Researcher: The target is a nuclear transport factor 2 family protein from Pseudomonadota.

Target sequence: MSLSQIVRGIYEAFGRRDVGHILGRLAPDVRWEQPAQSVDAPWLASRTGRAAVGEFFASLGALDFRQFQVTAVIEGGNIVIALVDVEFVVKANGRTVVDQDEVHIWRFDDAGLVTQFRHRLDTHKHALAVA

Starting binder: DDEDDDEDEDDDEERKRRLKQRLAALIKAFQNAWNEFEEGDLDEDEFDAEADDIEKELAYYAKKLVKATGGPVDYNLDEEDEDD

Every structure and binding outcome here is computed, not measured.

If V66N/N76R/L77M were made in the binder, would predicted binding suffer?

Modeller: Yes, badly. The binder's Met77 keeps a backbone hydrogen bond to the target's Glu75, but gives up Leu77's contact with target Ile74. Binder Val73 also leaves Ile74, while Arg76 reaches target Ser2. Looser packing along this strand may contribute, though no mutation can be singled out. The starting design remains the incumbent.

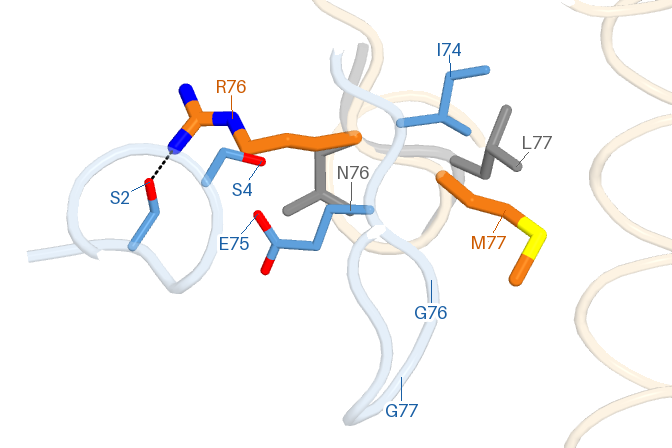
L77M and N76R near target Ser2, Ile74 and Glu75, with old side chains gray, new ones orange and target residues blue. Here and below, any dashes link polar atoms that lie close in one sampled model; only those that persist from model to model count as bonds in the text.

Researcher: Does E55K/A59G/K63F weaken or strengthen the modelled grip?

Modeller: It weakens it. The binder loses Glu55's salt bridges to target Arg118 and Arg120, and Lys63's to target Asp101. Lys55 also puts positive charge beside Arg118, so poorer charge pairing is a plausible cause.

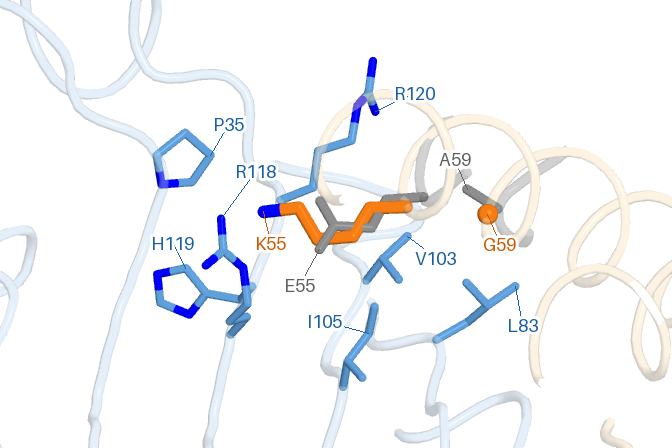
E55K and A59G with target Val103, Ile105, Arg118 and Arg120.

Researcher: Claim: L58Q/A62H/P72I binds better than the incumbent. Agree or disagree?

Modeller: Disagree; it is predicted to be far worse. Binder Leu58, Ala62 and Pro72 rest against target Ile81, Leu83 and Thr71, respectively. Polar replacements may suit that largely hydrophobic surface poorly, but the mutant cannot be placed reliably enough to inspect its contacts.

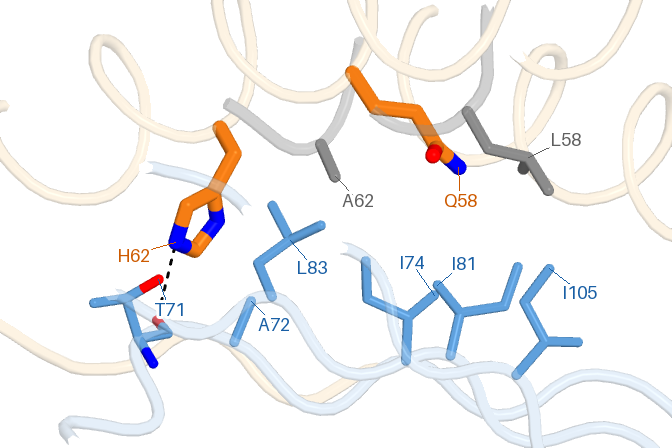
A62H and L58Q with target Ile81 and Leu83.

Researcher: Suppose someone swapped in F47P. Would that be an upgrade?

Modeller: More of a wash, by prediction. The binder loses Phe47's contact with target Arg118 and Asp48's salt bridge to it, but its Trp34 and Glu55 now lie against that arginine, perhaps compensating. The incumbent stays.

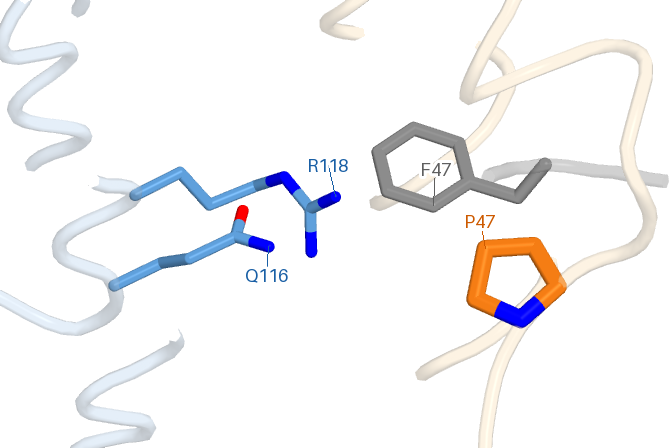
F47P with target Gln116 and Arg118.

Researcher: Is V66I/P72G/L77F expected to keep, gain or lose binding?

Modeller: To lose a great deal. Binder Ile66 gains contact with target Thr71 and Ala72, and Phe77 retains leucine's contacts. However, Gly72 only grazes Thr71, and binder Val73 leaves target Ile74. Glycine's flexibility might unsettle the adjoining strand, but its effect isn't isolated.

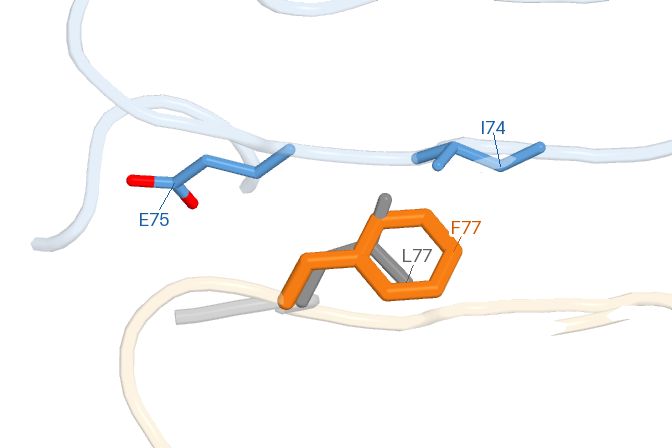
L77F with target Ile74 and Glu75.

Researcher: If E38W/E55Y/A59L were made, would binding suffer?

Modeller: Yes, it is predicted to. Removing the binder's glutamates sacrifices salt bridges to target Arg107, Arg118 and Arg120. Trp38 hardly reaches the target, and the new packing of Tyr55 against target Val103 and Leu59 against target Leu83 apparently cannot compensate.

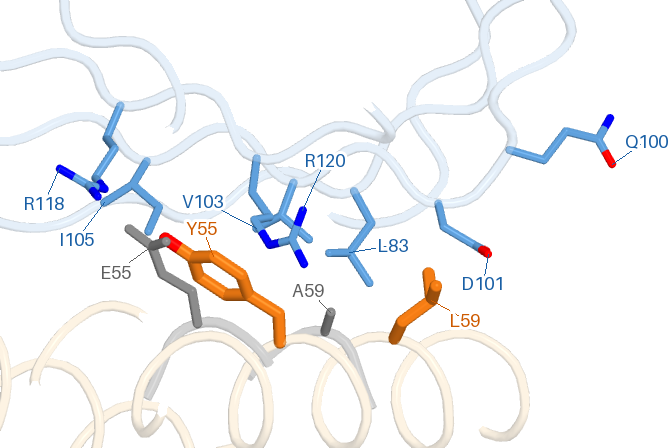
E55Y and A59L with target Leu83, Val103, Arg118 and Arg120.

Researcher: Does F30L weaken or strengthen the grip?

Modeller: It strengthens the predicted grip, and this mutant becomes the incumbent. In the binder's first helix, Phe30 touches target Ile79 and Ile105, whereas Leu30 keeps only Ile79. Binder Glu55 now settles against target Arg118, so the smaller hydrophobic side chain may let the helices seat better.

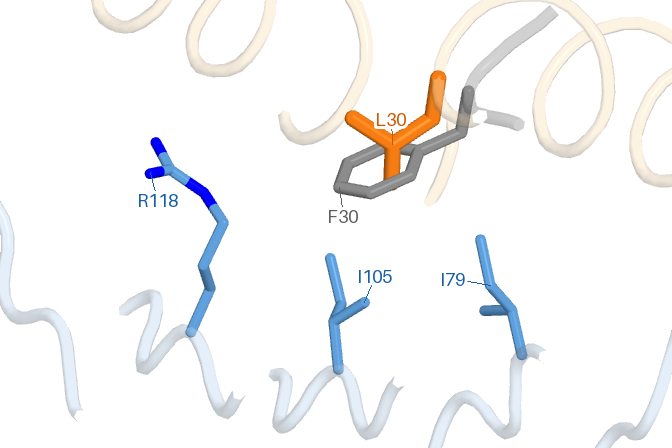
F30L with target Ile79, Ile105 and Arg118.

Researcher: Claim: L30V/D52A/P72D beats the new incumbent. Agree?

Modeller: Disagree; it is modelled as worse. Binder Val30 scarcely reaches target Ile79, Ala52 cannot keep aspartate's salt bridge to target Arg120, and Asp72 only brushes target Thr71. Any of these losses could matter.

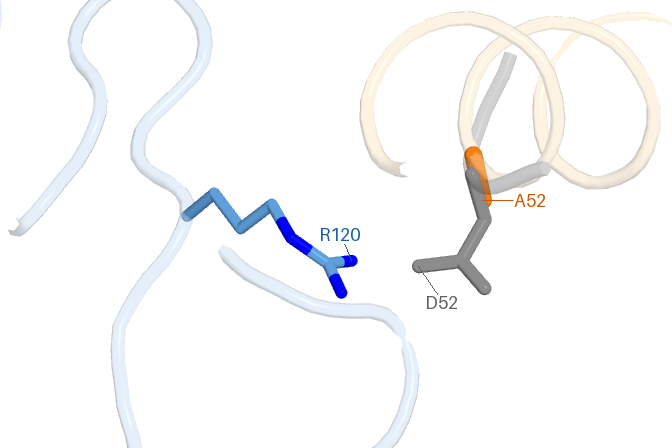
D52A with target Arg120.

Researcher: Suppose we take L30Y. An upgrade?

Modeller: No, a predicted downgrade. Binder Tyr30 touches target Ile79 and Ile105, as phenylalanine does. Both aromatics trail leucine, suggesting that a ring is too bulky here despite the extra contact.

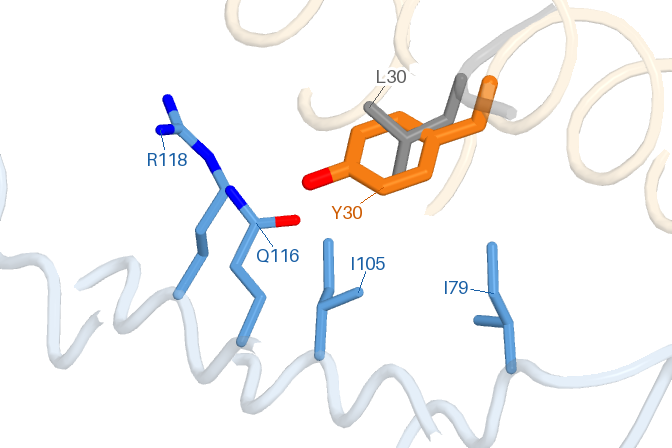
L30Y with target Ile79 and Ile105.

Researcher: Should D74E keep, gain or lose binding?

Modeller: It is expected to keep it. Either acid on the binder's strand forms a salt bridge with target Arg8, so the extra length seems unimportant. The incumbent retains Asp74.

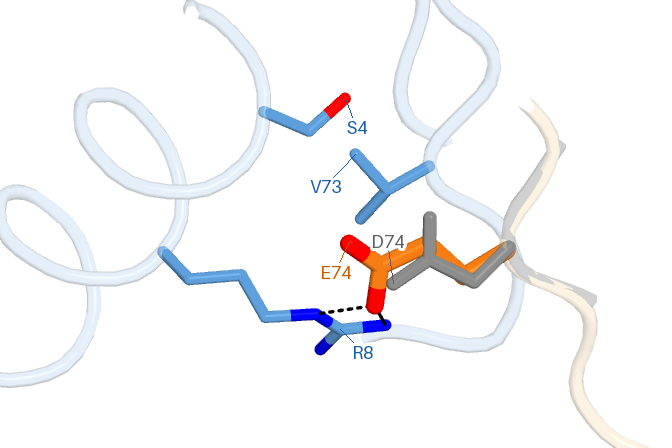
D74E with target Arg8.

Researcher: If W34Q were made, would binding suffer?

Modeller: Yes, in the prediction. Binder Trp34 spreads across target Arg31, Arg107 and Gln116, while glutamine reaches only Arg107. Binder Glu38 also loses its salt bridge to Arg107. A broad aromatic face probably suits these long side chains better.

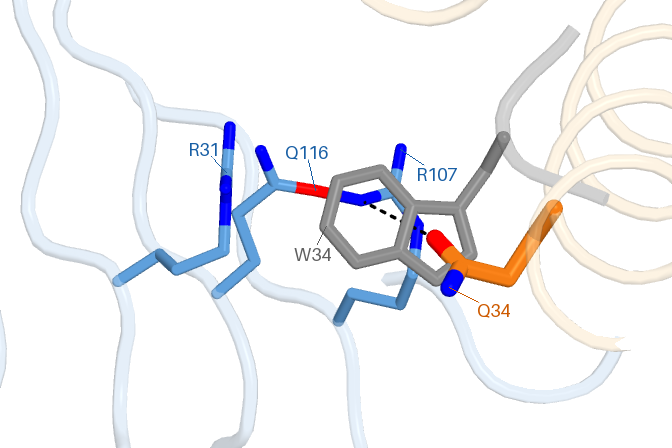
W34Q with target Arg31, Arg107 and Gln116.

Researcher: Does L77N weaken or strengthen the grip?

Modeller: Neither; predicted binding is essentially unchanged, and Leu77 stays. Binder Asn77 loses packing against target Ile74 and Glu75 but preserves the backbone hydrogen bond to Glu75, while binder Tyr75 picks up Ile74. The backbone may matter more than the side chain at position 77.

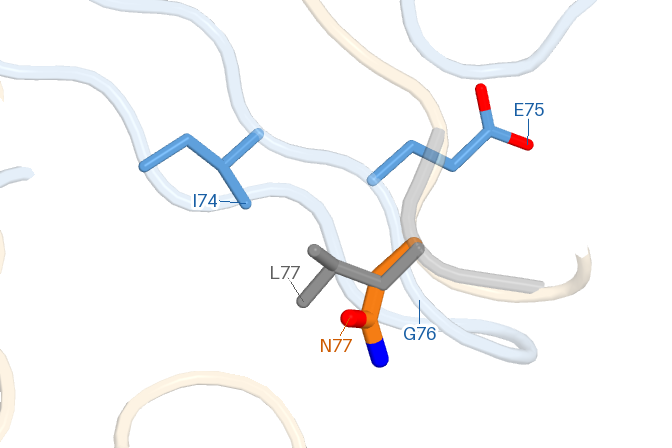
L77N with target Ile74, Glu75 and Gly76.

Researcher: Claim: P72N is the better binder. Agree?

Modeller: Disagree; it is computed to be worse. Binder Asn72 gains a backbone hydrogen bond to target Thr71, but neighbouring Val73 loses contact with target Ala72 and Ile74. Proline's rigidity may help position the start of the binder's strand.

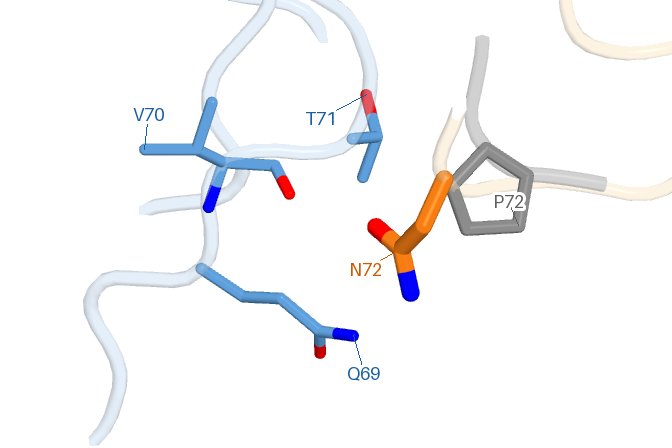
P72N with target Gln69, Val70 and Thr71.

Researcher: Suppose someone swapped in Q31A/D48Q/Y75V. An upgrade?

Modeller: Yes, a predicted upgrade, and all these mutations join F30L in the incumbent. Binder Val75, a good strand former, keeps its backbone bonds to target Val73 and Glu75 and adds packing against target Ile74. Binder Gln48 trades a salt bridge to target Arg118 for a hydrogen bond, removing a negative charge near target Glu33. Binder Ala31 gives up a hydrogen bond to target Asn78 and most contact with Ile79. The credit cannot be divided among them.

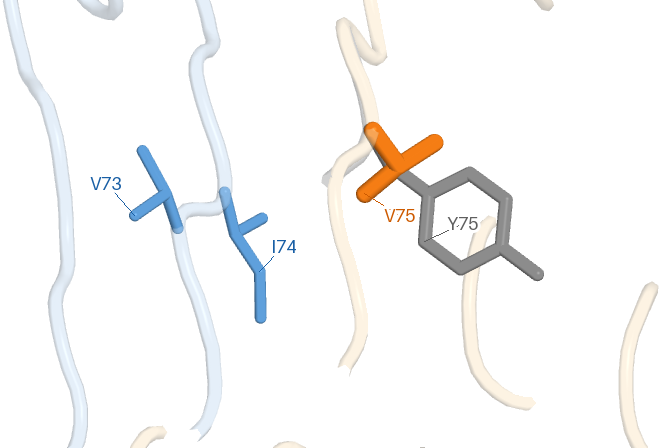
Y75V with target Val73 and Ile74.

Researcher: Is I27L/L30K/K63E expected to keep, gain or lose binding?

Modeller: To lose it. Binder Leu27 preserves contacts with target Gly76, Ile79 and Ile81. But Lys30 brings positive charge against target isoleucines and near Arg118, while Glu63 largely withdraws from target Asp101. Mismatched charges are the likely problem.

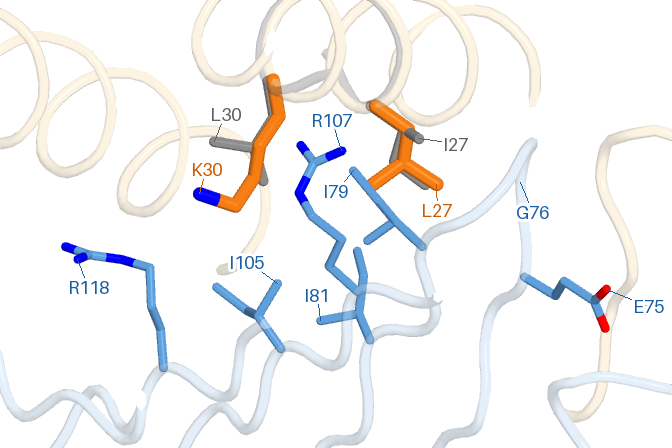
I27L and L30K with target Ile79, Ile81, Ile105 and Arg118.

Researcher: If E55M/K56E/L77F were made, would binding suffer?

Modeller: Yes, the prediction is worse, even though binder Glu56 turns a like-charge encounter with target Arg120 into a salt bridge. Binder Met55 retains packing but loses the salt bridge to target Arg118, and binder Val75 leaves target Ile74. Those losses may outweigh the gain.

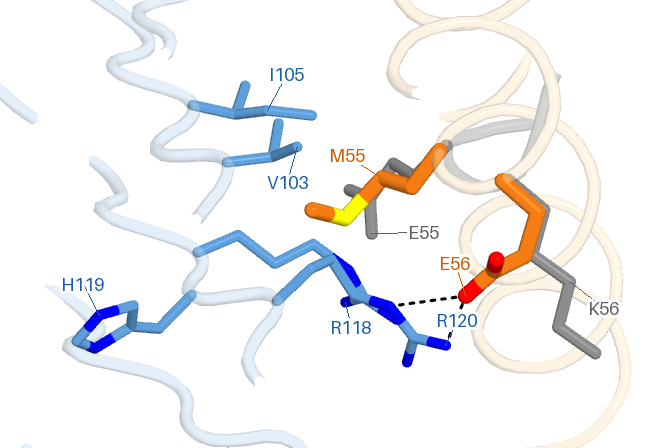
E55M and K56E with target Ile105, Arg118 and Arg120.

Researcher: Does L30P/F37M/L58Q weaken or strengthen the grip?

Modeller: It greatly weakens the modelled grip. Binder Pro30 only skims target Ile79, and Met37 loses phenylalanine's contact with target Arg31, although Gln58 touches target Ile81. Binder Trp34 also leaves target Arg107 and Gln116. Proline may distort the first helix, but it isn't tested alone.

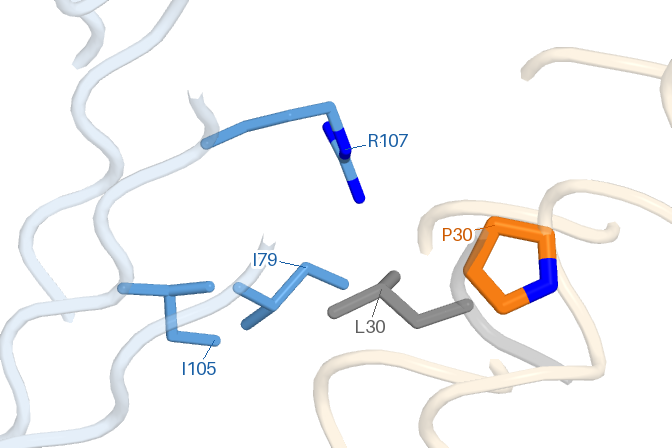
L30P with target Ile79, Ile105 and Arg107.

Researcher: Which design is best overall?

Modeller: The one carrying F30L/Q31A/D48Q/Y75V. It is predicted to bind far better than the start, with a confidently modelled interface.

Final sequence: DDEDDDEDEDDDEERKRRLKQRLAALIKALANAWNEFEEGDLDEDEFQAEADDIEKELAYYAKKLVKATGGPVDVNLDEEDEDD

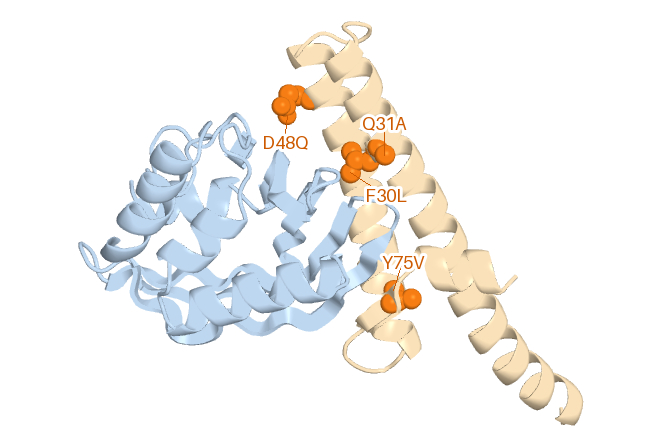
The final complex, with the target pale blue, the binder pale orange and side chains that differ from the start as orange spheres.

Researcher: What does this target want from a binder?

Modeller: The predictions favor backbone pairing of binder Val73, Val75 and Leu77 with the target strand from Thr71 to Glu75, with the valines against target Ile74. Proline is preferred just before that, at binder position 72, and either acid at 74 can meet target Arg8.

On the binder's helices, they favor aliphatic Ile27 and Leu30 against target Ile79, and broad Trp34 across target Arg31, Arg107 and Gln116. The best design also answers target Arg118 and Arg120 with Glu55, Asp52 and neutral Gln48, and places Lys63 by target Asp101, though these positions only change in combinations.

The predictions argue against aromatics at binder position 30, glutamine at 34 and asparagine at 72. More tentatively, avoid removing Glu55, adding positive charge near target Arg118, or putting proline within the binder's first helix.